Tuning an antibody Fv against the ribonuclease P protein component

How does an antibody hold a surface crowded with lysine and arginine? These long, flexible side chains offer a positive tip for pairing and a hydrocarbon stem for packing, and at this site they lie among glutamates and nonpolar residues. The target is the ribonuclease P protein component from Actinomycetes. Every structure and binding outcome here is computed, and none is measured.

Target sequence: MLLPRVNRLRSSDEIREVVNKGKRISSKLATLHYLPAETNRFAIVVSKAVGGAVVRNQVKRRLRAVLSGQTTHSPSISGVVRVRPGANRMSYQQVDSQIVEILEQIR

Starting antibody: VH: QVQLQQSGAELVKPGASVKLSCKASGYTFTRYHMNWVRQRPEQGLEWIGWIDPLDGFTQYNEKFKGKATLTTDTSSSTAYMQLSRLTSEDSAVYFCARPVKFQALAYWGQGTLVTVSA VL: DIVMTQSPATLSVTPGDRVSLSCRASQSIYKWLHWYQQKSHESPRLLIKYATTLLSGIPSRFSGSGSGSDFTLSINSVEPEDVGVYYCQNSYYKYDTFGAGTKLELK

Predicted structure:
């Protein structure tokens, strides 16, 4: 299951605002920038350091699947997940546990 | 038990620098930011900034940029704050504090008194 | 910058009084507001997080209310040990700010 459209942060201006003004939490997988919001919305940023375009898209798709399980997280946030190098070598379960761990710090 | 043990009081001369420490135990040091807070005599609390021990990223209150420098040593689970070019205005108690949910500061060190005197 | 305004600056009370301490933010911070108590010569103690959530071990006479920009800490029956200074703190953006504090003292 992929992250629903209503739970996607799509505007570059919104993404920039979250990164510039939001709080920051990190794990081995990723850095989360976030601001409080009325609805959970996420964006995923995968740098070229992670791999080629195919690899980056696979990582992004996996993260959208993981984040689809977090759309009812409380409190609601606008979140930008910036993926660290090495994320392409993690299993689904490892990615899921890292995202849950990050979000637990704001639950 | 989460514990934050801070270094002892400092008596220093104007123009000097001092490095304060905050040793953490009872939790995974790299999982939470370490915050620093100043309290000058008979004054309120002032947020200085935080450091993420995982990657060394820092966020400072603009007032303290150039005055405070935050670092960590993950092998010893210790956070540090260096205060530079001290003046009498820097005389204060300095706390380290670790957040919980919502970045509320639930765990505090005992504070370190810094006295800047000629 | 978000300015936190606490009032009154000093509150003189008799044990048993019901008291309310005010904290107002210069803009909406939703519920990202925390309350601390500091007794003489002690470190601050977190009482309430996220505007309304009482921390474990804090007496039930303390409660928090509000959202947006107007917040209240209530003590329904003040005890002599409640003497101290009470601070509110916002954690909405990447910069945290404390209010100036309300000093609670006995008459």
């Amino acid at each position: 299951m992929l992250l629903p459209r209503v739970n996607r942060l799509r505007s570059s201006d919104e993404i920039r605002e979250v990164v510039n003004k939001g709080k920051r939490i990190s794990s081995k997988l990723a850095t989360l920038h976030y601001l409080p919001a009325e609805t959970n919305r996420f964006a995923i940023v995968v740098s070229k350091a992670v791999g080629g375009a195919v690899v980056r898209n696979q990582v992004k798709r996996r993260l959208r699947a993981v984040l689809s399980g977090q759309t009812t997280h409380s409190p609601s946030i606008s979140g930008v997940v910036r993926v660290r190098p090495g994320a392409n070598r993690m299993s689904y379960q490892q990615v899921d546990s890292q995202i849950v761990e990050i979000l637990e710090q704001i639950r | 038990q989460v514990q934050l043990q801070q270094s002892g009081a400092e008596l220093v001369k104007p123009g000097a620098s001092v490095k304060l420490s905050c040793k953490a135990s009872g939790y995974t040091f790299t999982r939470y930011h370490m915050n620093w807070v100043r309290q000058r005599p008979e004054q309120g609390l002032e947020w200085i900034g935080w450091i993420d021990p995982l990657d060394g990223f820092t966020q400072y209150n603009e007032k303290f940029k150039g005055k405070a420098t935050l670092t960590t040593d993950t092998s010893s689970s210790t956070a540090y704050m260096q205060l530079s070019r001290l003046t009498s205005e820097d005389s204060a108690v300095y706390f380290c504090a670790r957040p919980v949910k919502f970045q509320a500061l639930a765990y505090w060190g005992q504070g370190t008194l810094v006295t800047v005197s000629a | 910058d978000i300015v936190m305004t606490q009032s009154p600056a000093t509150l003189s009370v008799t044990p048993g009084d019901r008291v309310s301490l005010s904290c107002r933010a210069s803009q909406s911070i939703y519920k990202w507001l925390h309350w601390y108590q500091q007794k003489s010569h002690e470190s601050p103690r977190l009482l309430i997080k996220y505007a309304t959530t009482l921390l474990s071990g804090i007496p039930s006479r303390f409660s928090g209310s509000g959202s947006g920009s107007d917040f209240t800490l209530s003590i329904n029956s003040v005890e002599p040990e409640d003497v101290g200074v009470y601070y509110c703190q916002n954690s909405y953006y990447k910069y945290d700010t404390f209010g100036a504090g309300t000093k609670l003292e006995l008459k």

Numbering runs sequentially along each chain, without an antibody numbering scheme. Each design is built from and compared with the reference, the best design so far, which is initially the starting antibody.

1. Binding after heavy-chain R31E, H33D and D55E is predicted to be far weaker. In the reference, R31 forms a salt bridge with target E101, H33 hydrogen-bonds to the backbone of target R24, and D55 pairs with target R24 and R84. The variant has no reliable placement. Charge reversal beside the target's E101 could cause repulsion, but the substitutions cannot be judged separately.

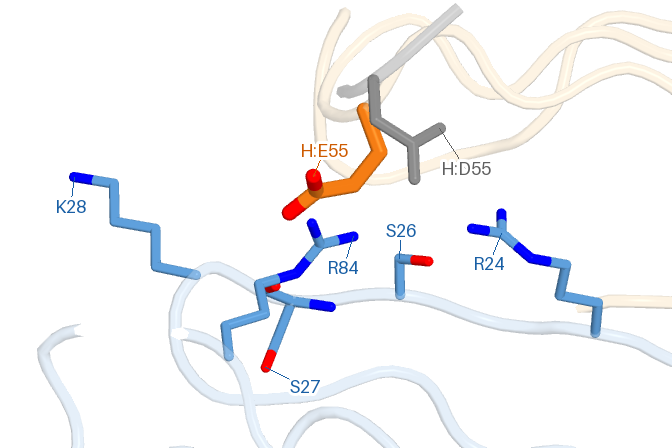
Heavy-chain D55E, overlaid on the earlier pose near target R24, S26 and R84, with the old side chain gray, the new one orange and target residues blue. Each close-up shows one of several predicted models, with close polar atoms joined by dashes; the discussion ignores those that don't recur across predictions.

2. Assuming the antibody acquires heavy-chain W50F and light-chain S91R, the complex is expected to be much less stable. W50 in CDR-H2 lies against target R24, while S91 in CDR-L3 only grazes target K23. No dependable pose emerges. A smaller ring may cover the arginine less well, and a new positive charge may repel the lysine.

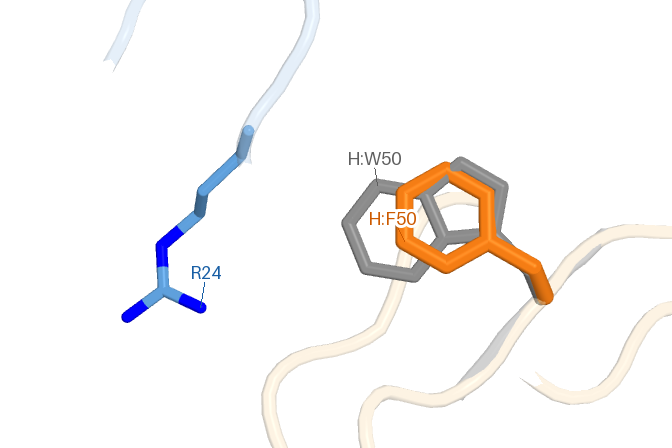
Heavy-chain W50F, overlaid on the earlier pose beside target R24.

3. The antibody is altered by heavy-chain R31S, K101E and Q103L. Its predicted grip is greatly loosened. Serine cannot keep the salt bridge from R31 to target E101. In CDR-H3, K101 and Q103 originally rest against target R107 and K23, respectively, but the variant's position is too uncertain to show what their replacements do.

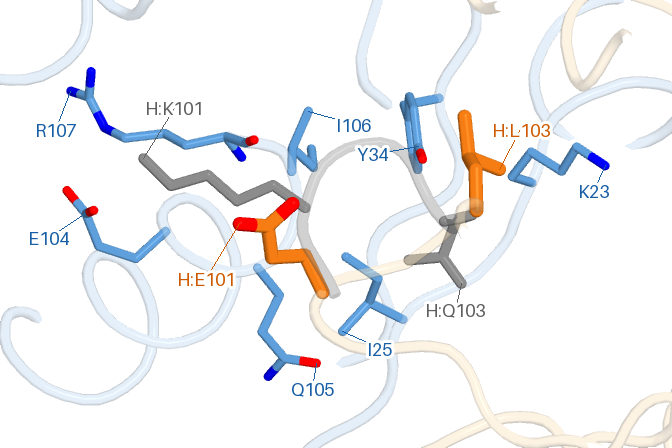
Heavy-chain K101E and Q103L near target K23, Y34, E104 and R107.

4. With light-chain W32F and K94T included, the antibody is predicted to underperform the reference by a wide margin. W32 in CDR-L1 covers a largely nonpolar patch of target Y34, P36, P75 and I106. K94 in CDR-L3 hydrogen-bonds to the backbone of target N20 and K21, at the end of a helix. Both side chains shrink, and without a settled pose the cause remains open.

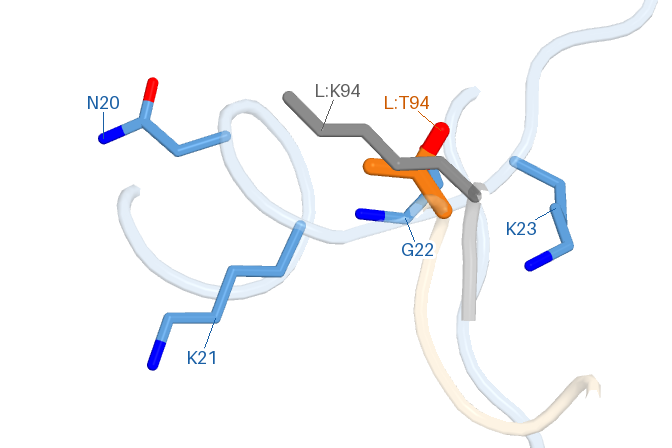
Light-chain K94T near target N20, K21 and K23.

5. For modelled binding, heavy-chain F57M is strongly detrimental. This CDR-H2 position contacts target R24 before and after, so the contacts alone do not explain the loss. A flat ring may support arginine's planar, charged tip better than flexible methionine does. The starting antibody remains the reference.

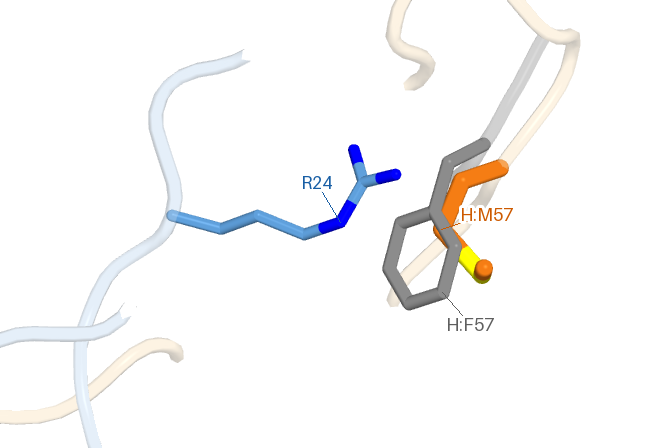
Heavy-chain F57M beside target R24.

6. Binding after heavy-chain F102M and light-chain K94T is predicted to be stronger. In CDR-H3, F102 rests on target P75 and R107, whereas M102 reaches target I25 and forms a backbone hydrogen bond with target Q105. Heavy-chain Q103 also gains a hydrogen bond to target Y34, so methionine may let the loop settle differently. Light-chain T94 keeps the backbone bond to target K21 but loses the one to N20. Both substitutions carry forward, and the tolerance of threonine here casts suspicion on W32F in design 4.

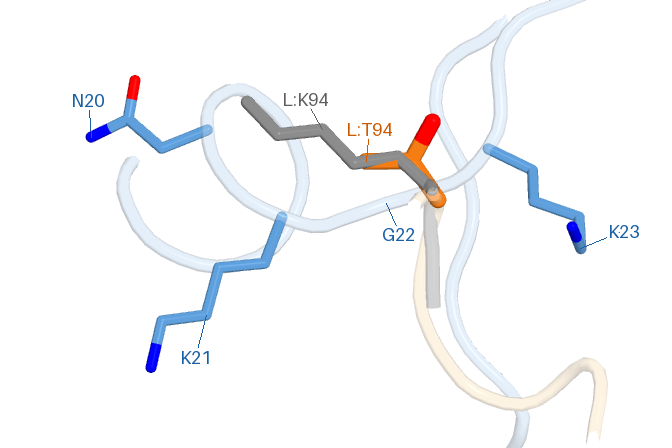
Light-chain K94T alongside target N20, K21 and K23.

7. Assuming the antibody acquires light-chain T94K, the complex is expected to be more stable. The restored lysine regains the hydrogen bond to the backbone of target N20, plausibly because it reaches farther than threonine. Heavy-chain D52 meanwhile loses its salt bridge with target R24. This new reference differs from the start only by heavy-chain F102M, which isolates that substitution as a predicted gain.

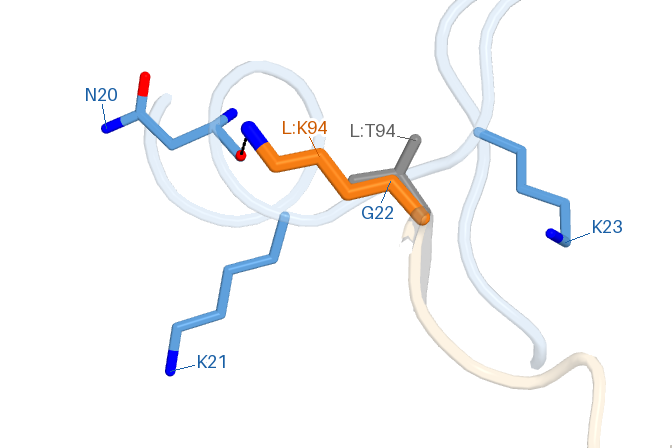
Light-chain T94K near target N20, K21 and K23.

8. The antibody is altered by heavy-chain Y32T and light-chain S91T. Its computed grip is loosened. Heavy-chain position 32, in CDR-H1, gives up a faint contact with target Q105, while light-chain position 91 still only brushes target K23. Nearby, heavy-chain M102 leaves target I25 for P75, and heavy-chain Q103 loses its bond to target Y34. Any effect of these peripheral substitutions is probably indirect.

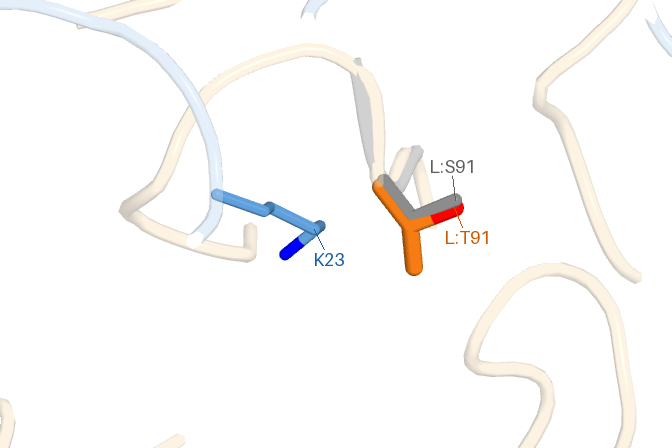
Light-chain S91T beside target K23.

9. With heavy-chain Y32N and light-chain Y30L included, predicted binding tracks the reference closely. N32 stays marginal to target Q105. In CDR-L1, L30 keeps tyrosine's contacts with target P36 and A37 but misses E38. CDR-H3 shifts much as in design 8, so that shift alone need not be costly, although here heavy-chain D52 regains bonds to target R24 and S26. Design 7 stays the reference.

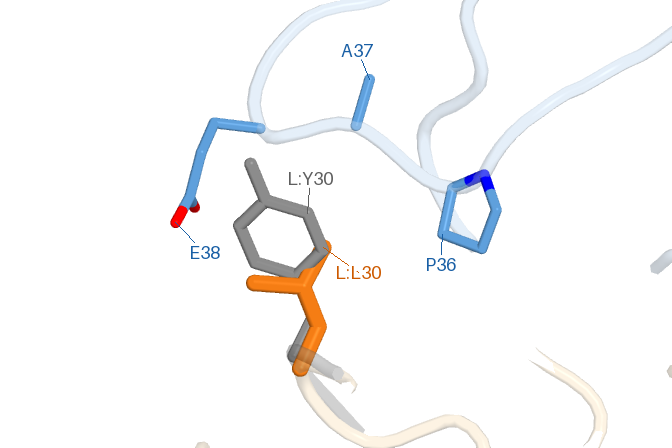
Light-chain Y30L near target P36, A37 and E38.

10. For modelled binding, heavy-chain D55S with light-chain Y30H and Y50L is strongly detrimental. Neutral S55 in CDR-H2 loses the salt bridges to target R24 and R84. In CDR-L2, L50 keeps target P75 but loses tyrosine's contact with R107 and hydrogen bond to the I106 backbone. H30 gains a hydrogen bond to target E38, which apparently cannot offset the losses.

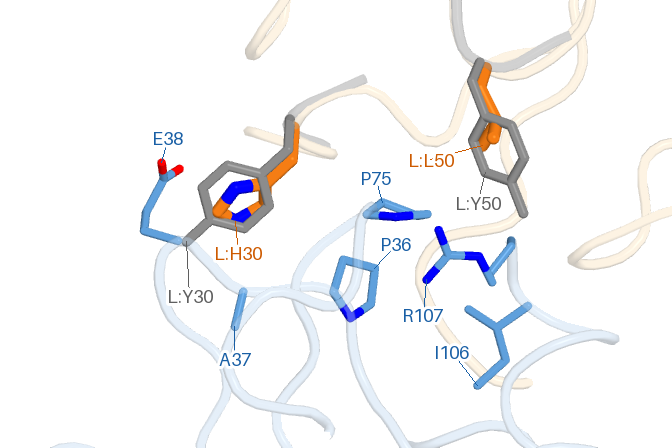
Light-chain Y30H and Y50L near target P36, E38, P75, I106 and R107.

11. Binding after heavy-chain D55N and F57Y with light-chain Y50V is predicted to be far weaker. N55 loses the arginine salt bridges, and the short V50 makes no lasting target contact. Y57 keeps its ring against target R24 and adds a hydrogen bond, but the whole pose shifts, making individual effects hard to separate.

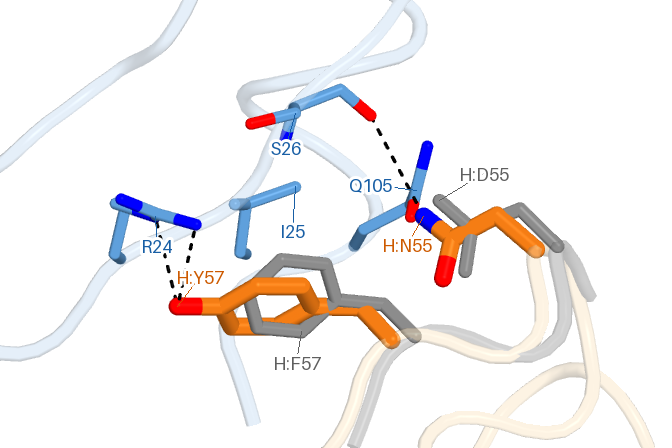
Heavy-chain D55N and F57Y near target R24, I25 and S26, with the earlier antibody overlaid on the new pose.

12. Assuming the antibody acquires light-chain W32Y, the complex is expected to be less stable. Tryptophan spans target Y34, P36, P75, I77 and I106, while tyrosine retains only P36. Neighbouring light-chain Y30 also loses its hold on the target loop from P36 to E38. The patch seems to need tryptophan's broad double ring, consistent with design 4.

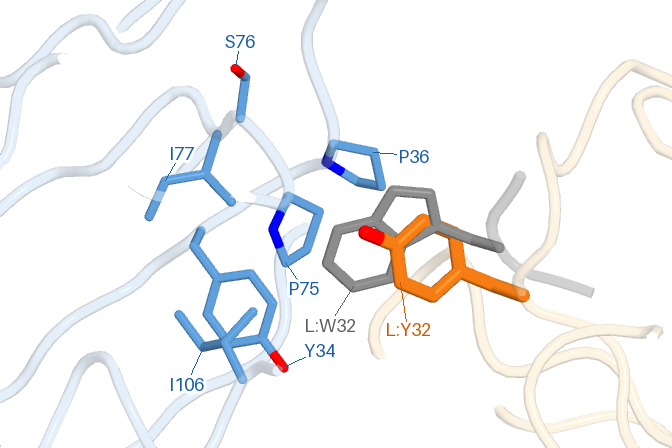
Light-chain W32Y near target Y34, P36, P75, I77 and I106.

13. The antibody is altered by heavy-chain F57L with light-chain Y30F and S91A. Its predicted grip is greatly loosened. The substitutions remove the ring beside target R24, a hydroxyl near target E38 and another near target K23, and no trustworthy pose results. Design 5 makes F57L a suspect, without proving it responsible.

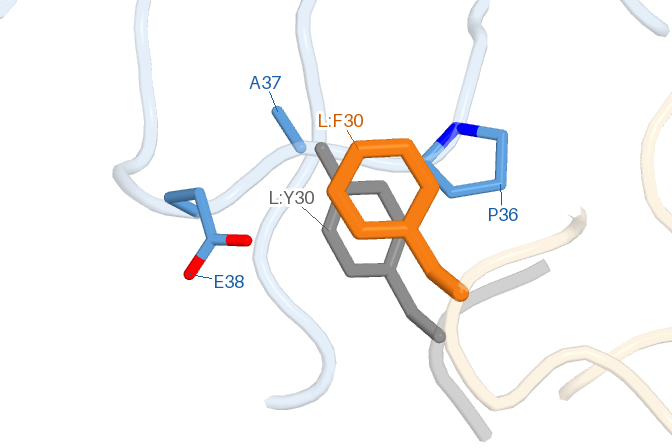
Light-chain Y30F near target P36, A37 and E38.

14. With heavy-chain D52E and Q103F and light-chain Y93D included, the antibody is predicted to outbind the reference. In CDR-H2, D52 only skims target S26, whereas the longer E52 forms a salt bridge with target R24 and hydrogen-bonds to the side chain and backbone of S26. F103 trades glutamine's hydrogen bond for packing among target K23, I25, Y34 and I106, a setting that should suit a nonpolar ring. In CDR-L3, D93 gives up contacts with target K21 and L35 but keeps its backbone bond to K23. All three carry forward in the new reference, and their separate contributions are unknown.

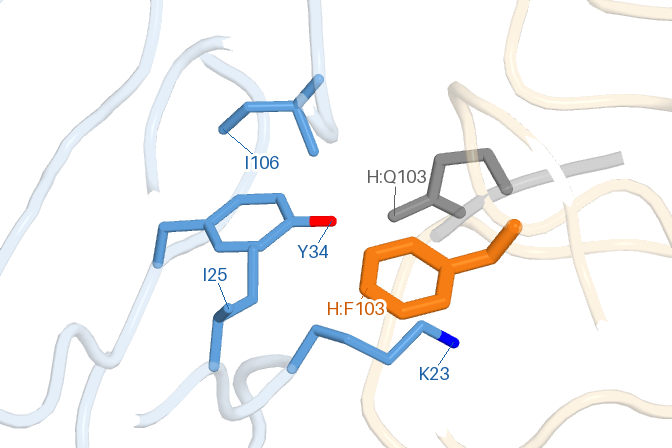
Heavy-chain Q103F among target K23, I25, Y34 and I106.

15. For modelled binding, heavy-chain E52T with F57L is strongly detrimental. Short, uncharged T52 loses glutamate's hold on target R24 and S26, and heavy-chain D55 also loses its salt bridge to R24. L57 still touches that arginine but offers no ring. Together the substitutions appear to strip it of both charge partners and aromatic cover.

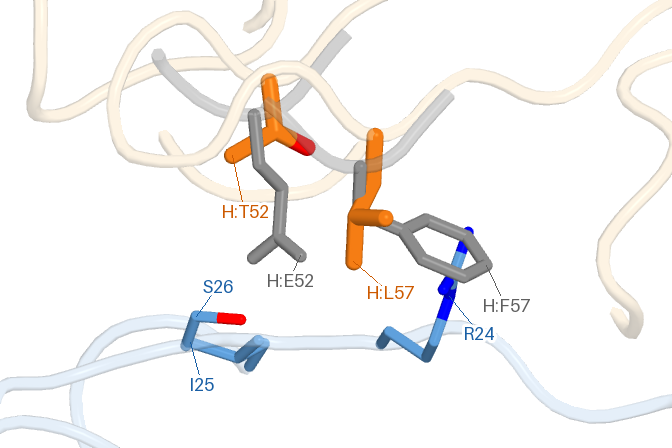
Heavy-chain E52T and F57L near target R24, I25 and S26.

16. Binding after heavy-chain R31K and D55E with light-chain Y30W is predicted to be far weaker. K31 does not maintain the salt bridge to target E101, and E55 loses those to target R24 and R84. W30 loses target P36 and the hydrogen bond to E38. Heavy-chain H33 and E52 also let go of target R24. Every charge is conserved, which suggests that shape and reach matter too.

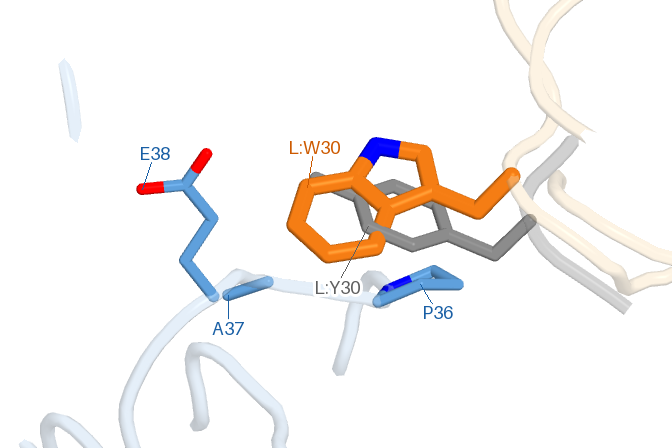
Light-chain Y30W near target P36, A37 and E38.

17. Assuming the antibody acquires heavy-chain Y32M and light-chain D96K, the complex is expected to be much less stable. Y32 scarcely meets target Q105, but D96 in CDR-L3 forms a salt bridge with target K23. The variant cannot be placed reliably. Setting lysine against lysine is the likelier cause, though it is not tested alone.

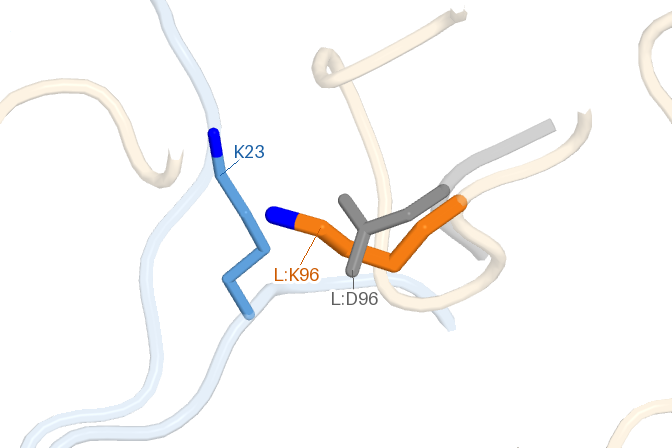
Light-chain D96K beside target K23.

18. The antibody is altered by heavy-chain D55S and light-chain Y30Q. Its predicted grip stays about as it was. S55 loses the salt bridges to target R24 and R84, and Q30 only brushes the target loop from P36 to E38. Backbone hydrogen bonds appear from heavy-chain R31 to target Q105 and from light-chain S91 to target K23, and may compensate. The D55 bridges are therefore dispensable here, perhaps because heavy-chain E52 now serves target R24. Neither substitution is kept.

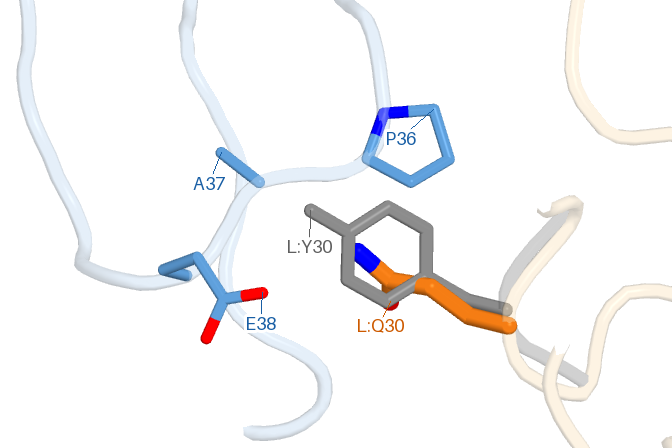
Light-chain Y30Q near target P36, A37 and E38.

The best design overall is design 14, carrying heavy-chain D52E, F102M and Q103F and light-chain Y93D. It is predicted to bind far better than the start, with a confidently modelled interface.

Final antibody: VH: QVQLQQSGAELVKPGASVKLSCKASGYTFTRYHMNWVRQRPEQGLEWIGWIEPLDGFTQYNEKFKGKATLTTDTSSSTAYMQLSRLTSEDSAVYFCARPVKMFALAYWGQGTLVTVSA VL: DIVMTQSPATLSVTPGDRVSLSCRASQSIYKWLHWYQQKSHESPRLLIKYATTLLSGIPSRFSGSGSGSDFTLSINSVEPEDVGVYYCQNSYDKYDTFGAGTKLELK

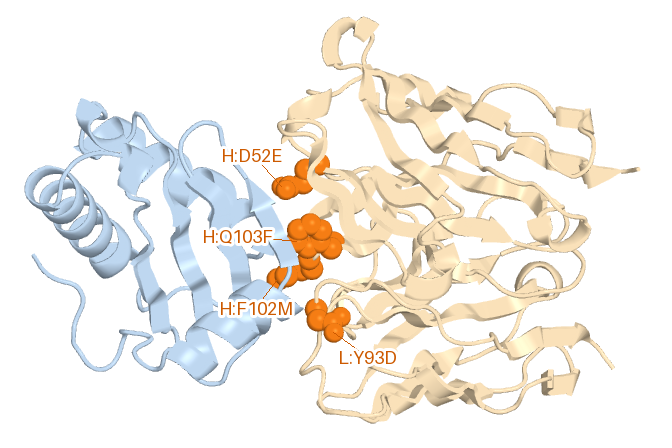
The whole final complex, with the target pale blue, the antibody pale orange and side chains that differ from the start as orange spheres.

The predictions favor meeting the target's basic strand with both acids and rings. Target R24 is served by heavy-chain E52, D55 and F57, with heavy-chain H33 bonding to its backbone, while target K23 pairs with light-chain D96. On the nonpolar surface around target I25, Y34, P36, P75 and I106, they favor light-chain W32 and heavy-chain M102, with heavy-chain F103 supported as part of a combination. At the edges they favor light-chain K94 toward target N20 and keeping heavy-chain R31 opposite target E101.

The clearest things to avoid, each predicted to weaken binding on its own, are methionine at heavy-chain 57, a smaller ring at light-chain 32 and threonine at light-chain 94. Combined substitutions also argue against positive charges beside target K23, aliphatic replacements for light-chain Y50, and assuming that equal charges are interchangeable. Light-chain 30 and heavy-chain 32 and 55 tolerate some changes, depending on what accompanies them.